# Substitutions in a nanobody against a DUF448 protein

The starting design is a 124-residue nanobody modelled against a DUF448 domain-containing protein from Campylobacteraceae.

Target sequence: MGKFLQIRSCVVCKNKFEQKKLLRFRIKNHKINKEDLTGRSFYICSDCIKKEEKILKKAVSKFVRISSLDELKGD

Starting nanobody: EVQLVESGGGVVQPGGSLRLSCAASGFTFSSPIMYWYRQAAGIERELIASIAGTLFIRYVDSVKGRFTISRDNSENTMYLQMNSLRAEDTGLYYCAAQKELGYYSWNEKYVDYWGQGTLVTVSS

Modelled complex:
């Protein structure tokens, strides 16, 4: 018996992937819950996580307030 | 096997700058979630910055606006540019990572790999 395979959709590209190939984010109070792993989830695949910030912000804004994201990009 | 090697620590005057590097090797996937932690004497190690992809860059409030985390697109090398350094920034700075593309979290229990640390001393 193998392990149960969990399939989830990437919120950016909408394609389906094994959950282990997705970065999982938890939502609490319209913010990403970074302190514990409670709340509903959304997922982003490894290809989409590297896309331009504007594309990612558009997809993520359905789940969290964009003002709650602290971001600085290096060169 | 995954290895994390920090460098760039040293002694600097208040208001000065340092750039830390973390050379990562041995990952079997791209874009691992990576972290900078620090530990001052007598206190618990604390996360100060994290990076996942292009958008998910986070800082603790005490370093926001002064520190910048970044990574090299072509290599698994992460940097921490530290500006406007203060005495309270003194400590041992660790590079950290997860072995899988998994949970975006600030919880230390999901860290799988640690570097040995590089010492930063801010003194007049």
């Amino acid at each position: 018996m193998g392990k149960f395979l969990q399939i989830r959709s990437c919120v950016v590209c909408k394609n389906k992937f094994e959950q282990k190939k997705l970065l999982r984010f938890r939502i609490k109070n319209h913010k990403i819950n970074k302190e514990d792993l409670t709340g509903r989830s959304f997922y982003i695949c490894s290809d989409c996580i590297k896309k331009e910030e504007k594309i990612l912000k558009k997809a993520v804004s359905k789940f969290v307030r964009i003002s709650s994201l602290d971001e600085l990009k290096g060169d | 096997e995954v290895q994390l090697v920090e460098s760039g620590g040293g002694v600097v005057q208040p208001g000065g700058s340092l750039r830390l590097s973390c050379a990562a090797s041995g990952f079997t996937f791209s874009s691992p979630i990576m972290y900078w932690y620090r530990q001052a004497a007598g206190i618990e190690r604390e996360l100060i910055a994290s990076i996942a992809g292009t958008l998910f860059i986070r800082y603790v409030d005490s370093v926001k606006g002064r520190f910048t985390i970044s990574r090299d697109n072509s290599e698994n090398t992460m940097y921490l540019q530290m500006n406007s350094l203060r005495a309270e920034d003194t400590g041992l700075y660790y590079c950290a990572a997860q072995k899988e593309l998994g949970y975006y979290s600030w919880n230390e229990k999901y860290v799988d790999y640690w570097g040995q640390g590089t010492l930063v001393t801010v003194s007049s």

Numbering is sequential along each chain, not by an antibody scheme. The nanobody's CDR2 lies against the target's helices, with binder F56 among target F25, I32, I44 and I49. CDR3 runs beside a strand, where binder G102 and Y104 form backbone hydrogen bonds with target R24. Every structure and outcome here is a computed view of the interface, not a laboratory measurement.

Each mutant is made from the running best, initially this design, and compared with it.

## G53Q and F56P

In CDR2, binder G53 grazes target I49, while F56 fills the hydrophobic patch. The binder with G53Q and F56P is a far weaker predicted hit than the running best. No reliable pose emerges. Proline removes the aromatic ring and constrains the backbone, while glutamine adds bulk, so either could be responsible.

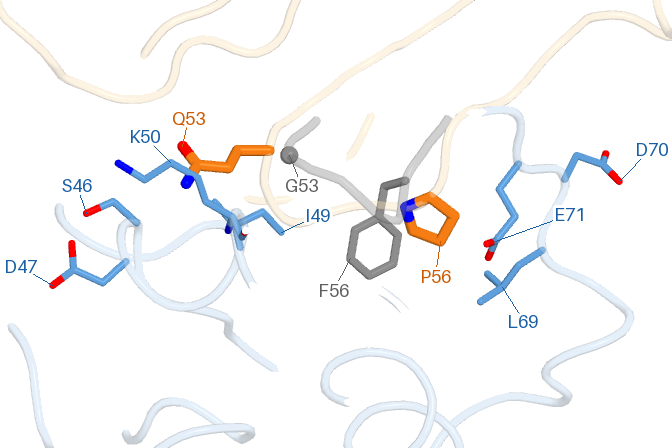
F56P and G53Q overlaid on the earlier pose near target I49, K50 and L69, with old side chains gray, new ones orange and target residues blue. Dashes in these pictures mark polar contacts in a single prediction; the description keeps to bonds found in a majority of the models.

## T54D and Y103W

Binder T54 hydrogen-bonds to the backbone of target I49 and K51 and touches K50; binder Y103 rests against target R24 and L37. The expectation is that T54D with Y103W greatly weakens binding. The mutant cannot be placed with confidence, leaving no contacts to show which substitution is at fault.

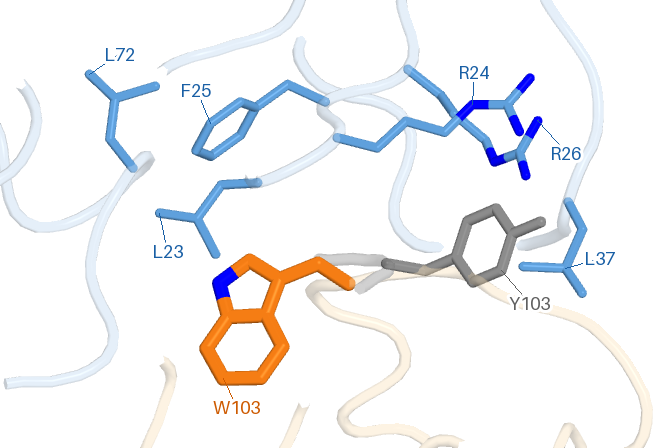
Y103W beside target R24, R26 and L37.

## R58Y

R58, in CDR2, touches target I32 and holds its positive charge near target K34. R58Y is likely a large improvement in predicted binding, and it becomes the running best. The tyrosine lies against target L72, as binder W106 now does too. Exchanging charge repulsion for hydrophobic contact plausibly explains the gain.

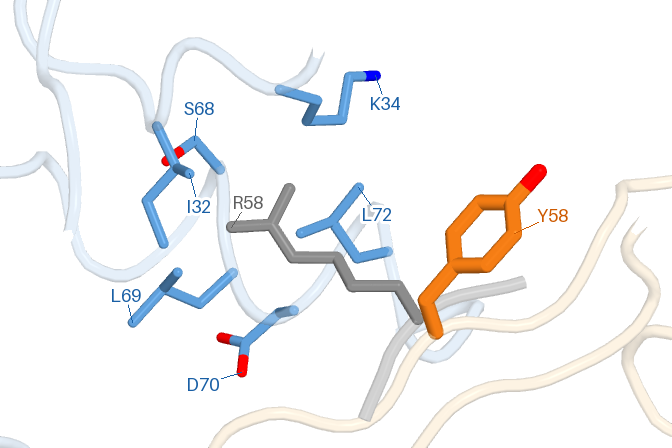
R58Y with target I32, K34 and L72.

## T54S and W106F

T54S removes a methyl group beside target I49, K50 and K51, and W106F shrinks a CDR3 ring that touches target K34 and L72. What this mutant does to predicted binding is essentially nothing, so it is not kept. Binder S54 hydrogen-bonds to the backbone of target K51 and E53, while binder F106 touches target K34 and pairs with its backbone. The smaller residues seem to be adequate stand-ins.

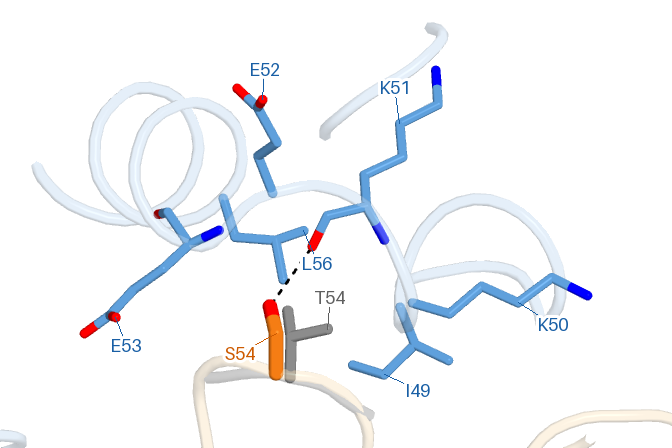
T54S among target I49, K50, K51 and E53.

## L55N and Y104L

Binder L55 lies against target E53, L56, K57 and L69, all helical, and binder Y104 covers target F25 and I32. Against this target, L55N with Y104L is predicted to be strongly unfavorable. No dependable pose results. Both substitutions reduce nonpolar surface, which may loosen both loops at once.

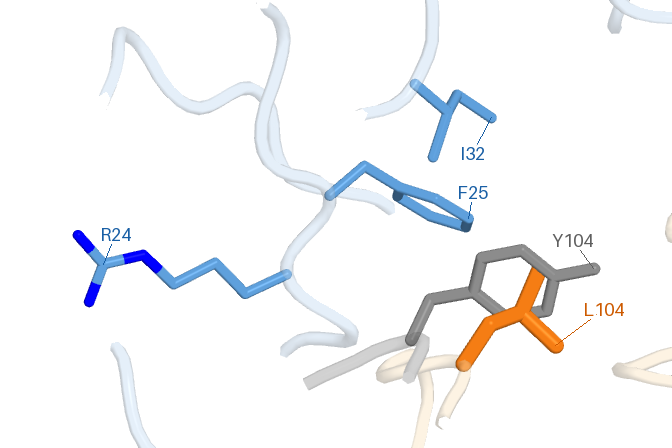
Y104L overlaid on the earlier pose, with target R24, F25 and I32.

## A52L and F56Y

In CDR2, A52 only just reaches target L23 and I49, while binder F56 occupies its patch, which now includes target L69. Between A52L with F56Y and the running best, the predicted advantage goes to the running best by a wide margin. The mutant's placement is uncertain. Burying a tyrosine hydroxyl could be costly, though this pair alone cannot separate that from the leucine's effect.

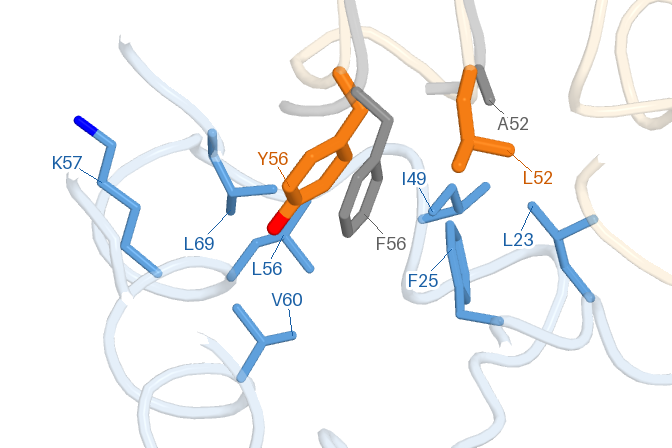
F56Y and A52L overlaid on the earlier pose, near target L23, F25, I49 and L69.

## I57T

I57, in CDR2, leans on target K73. The binder with I57T is a far weaker predicted hit than the running best. Threonine only brushes target L72 and K73, and new hydrogen bonds elsewhere do not compensate. Isoleucine probably suits the lysine's hydrocarbon stem better than a shorter, polar side chain does.

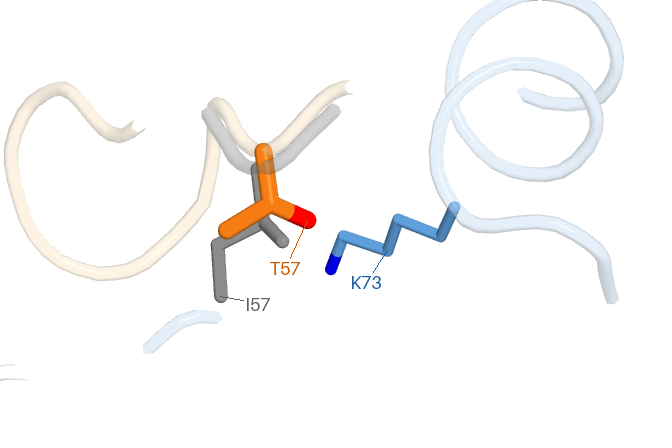
I57T beside target K73.

## W106F and N107S

In CDR3, W106 contacts target K34 and L72, and binder N107 skims target E35. The expectation is that W106F with N107S leaves binding about unchanged, and neither is retained. Binder F106 again touches target K34 and bonds to its backbone, while binder S107 has no lasting contact. The full tryptophan ring appears dispensable.

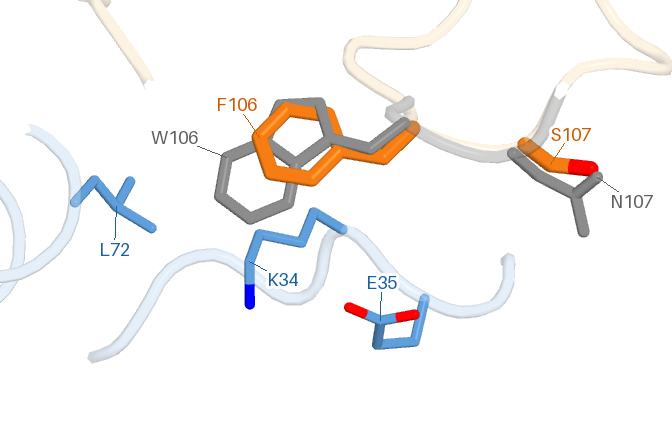
W106F and N107S with target K34, E35 and L72.

## A52L and W106L

Leucine replaces both binder A52, at the edge of target L23 and I49, and binder W106, against target K34 and L72. The pair is likely an improvement in predicted binding and becomes the running best.

Binder L52 reaches target F25 and I49, and binder L106 touches target K34 and pairs with its backbone. Binder N107 gains a hydrogen bond to the backbone of target E35, although binder T54 loses its bond to target I49. Fuller packing of the hydrophobic patch may help, but neither substitution is isolated. The tolerance of A52L here points to F56Y as the earlier liability.

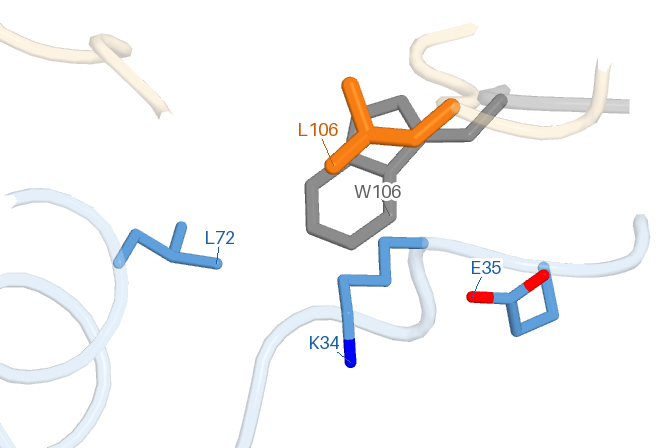
W106L near target K34, E35 and L72.

## G53L

Binder G53, next to the new CDR2 leucine, makes only glancing contact with target I49. What G53L does to predicted binding is reduce it sharply. No convincing pose remains. The loop may need glycine's small size or its unusual backbone freedom.

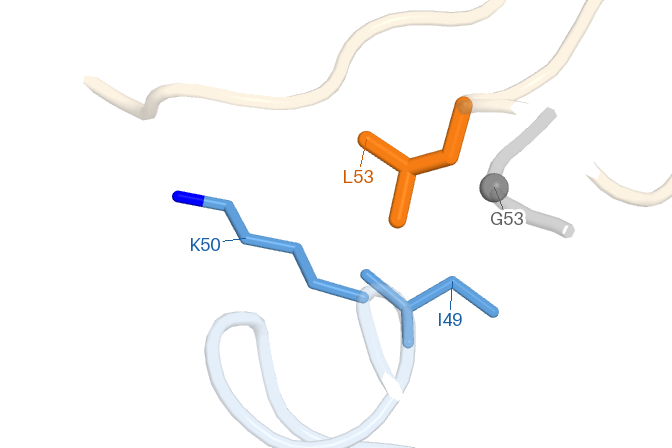
G53L beside target I49 and K50.

## N107S

Binder N107 now touches target E35 and hydrogen-bonds to its backbone. Against this target, N107S has no appreciable predicted effect, so asparagine stays. Serine merely grazes target K34 and E35, suggesting that the lost hydrogen bond contributes little.

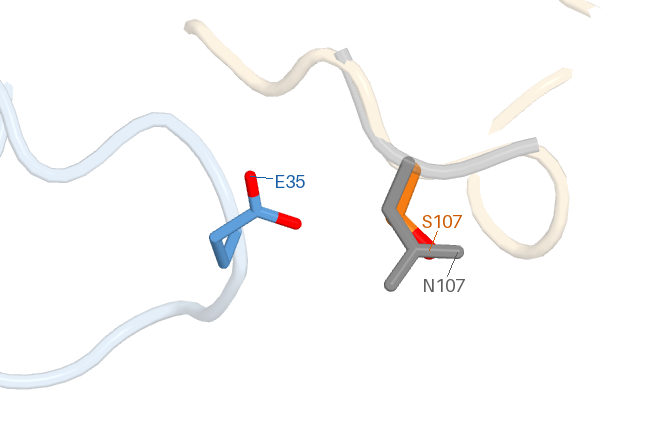
N107S beside target E35.

## G53E

G53E places a charged side chain where the binder's glycine skirts target I49. In predicted binding, the advantage lies heavily with the running best. The glutamate does contact target I49, but the pose shifts and binder L55 loses target E53, K57 and V60. As with leucine and perhaps glutamine, a large side chain here seems incompatible with the seating of CDR2.

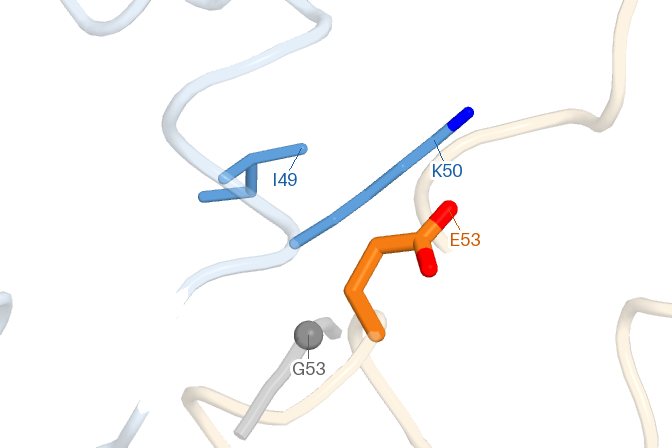
G53E with target I49 and K50.

## Y103V and Y104L

In CDR3, Y103 lies against target R24 and L37, and binder Y104 against target F25, I32 and K34. The binder with Y103V and Y104L is a far weaker predicted hit than the running best. Valine keeps the same partners, whereas leucine loses target I32 but retains the backbone bond to R24. Binder L55 and F56 also lose target L69, so shrinking these rings may disturb CDR2 as well.

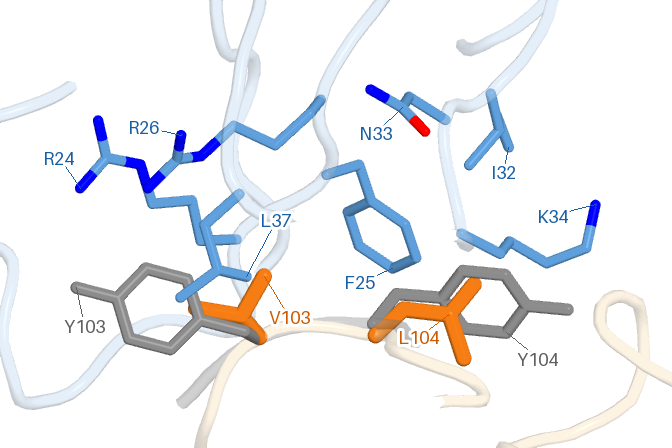
Y103V and Y104L with target R24, F25, I32, K34 and L37.

## I57Y

I57Y puts an aromatic ring where the binder's isoleucine meets target K73. The expectation is that it weakens binding. Tyrosine contacts target L72 instead, and binder Y58 and Y59 lose their packing and backbone bond, respectively, with that residue. Taken with I57T, this suggests a preference for a medium-sized aliphatic side chain.

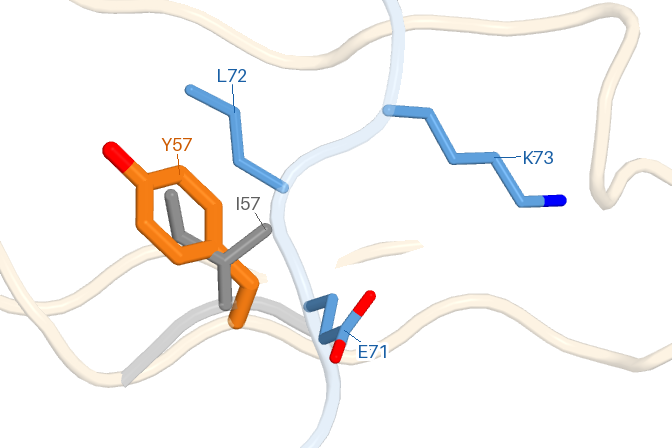
I57Y near target E71, L72 and K73.

## L55E

Binder L55 nestles among target E53, L56, K57, V60 and L69. L55E is likely a large setback for predicted binding. Glutamate touches only target E52, and binder F56 moves off target I44 and I49. The charge is probably too costly to bury against this largely nonpolar surface.

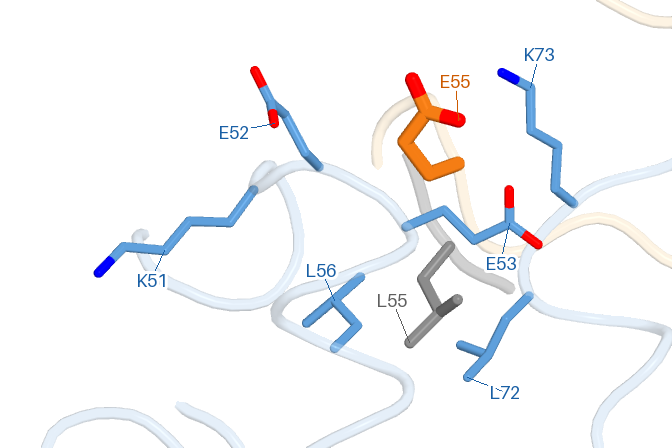
L55E, with the old binder overlaid on the new pose, near target E52, E53 and L56.

## P32S and Y103E

P32, in CDR1, has no consistent target contact, while binder Y103 rests on target R24 and L37. What P32S with Y103E does to predicted binding is improve it, and both are carried forward.

Binder E103 keeps the tyrosine's partners and adds a salt bridge to target R26. Binder S32 still makes no regular contact, but its neighbors S30 and S31 gain target K50 and S46, respectively. Charge pairing is an attractive explanation, although a more flexible CDR1 could also contribute.

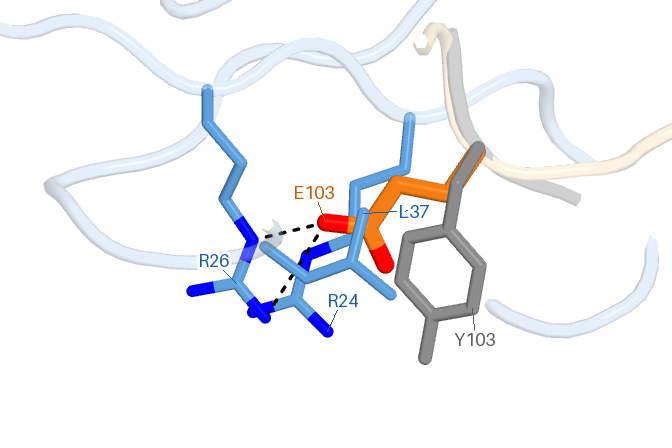
Y103E with target R24, R26 and L37.

## Y104L

Binder Y104 spans target F25, I32 and K34 and pairs with the backbone of target R24. Against this target, Y104L alone is predicted to be unfavorable. Leucine keeps the backbone bond but again loses target I32, and CDR2 loses contacts with target L69 and L72. The ring's reach probably helps seat both loops.

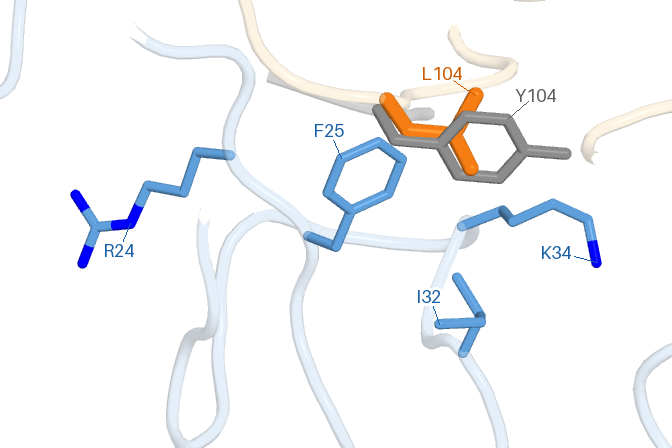
Y104L among target R24, F25, I32 and K34.

## The resulting design

The best design overall carries P32S, A52L, R58Y, Y103E and W106L. It is predicted to bind far better than the start, with a confidently modelled interface.

Final nanobody: EVQLVESGGGVVQPGGSLRLSCAASGFTFSSSIMYWYRQAAGIERELIASILGTLFIYYVDSVKGRFTISRDNSENTMYLQMNSLRAEDTGLYYCAAQKELGEYSLNEKYVDYWGQGTLVTVSS

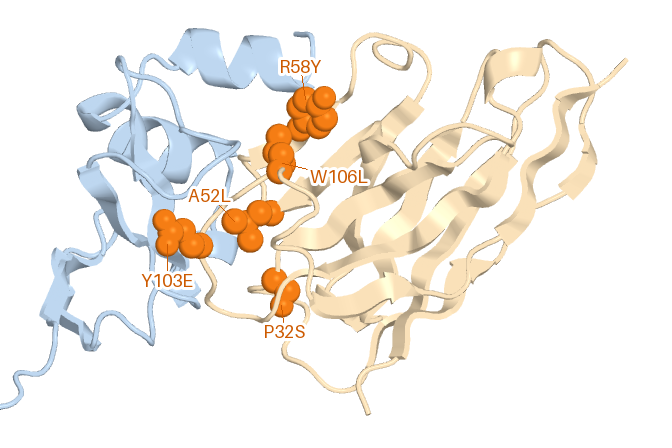
The final complex, with the target pale blue, the binder pale orange and side chains that differ from the start as orange spheres.

## What this target wants from a binder

The predictions favor a largely hydrophobic CDR2. Binder L52, L55 and F56 cover the surface around target F25, I49, V60 and L69, while binder I57 and Y58 meet target K73 and L72. Glycine is preferred at binder position 53.

In CDR3, they favor backbone pairing with target R24 and K34 and an aromatic residue at binder position 104. Glutamate at binder position 103 complements target R26, though its benefit, like those of binder S32, L52 and L106, appears only as part of a pair. Binder positions 54 and 107 tolerate serine, and position 106 does not need tryptophan.

On the binder, the predictions argue against bulk at 53, polar or charged residues at 55, threonine or tyrosine at 57, and a positive charge at 58 near target K34. Replacing F56 also looks risky, although that evidence comes only from double mutants.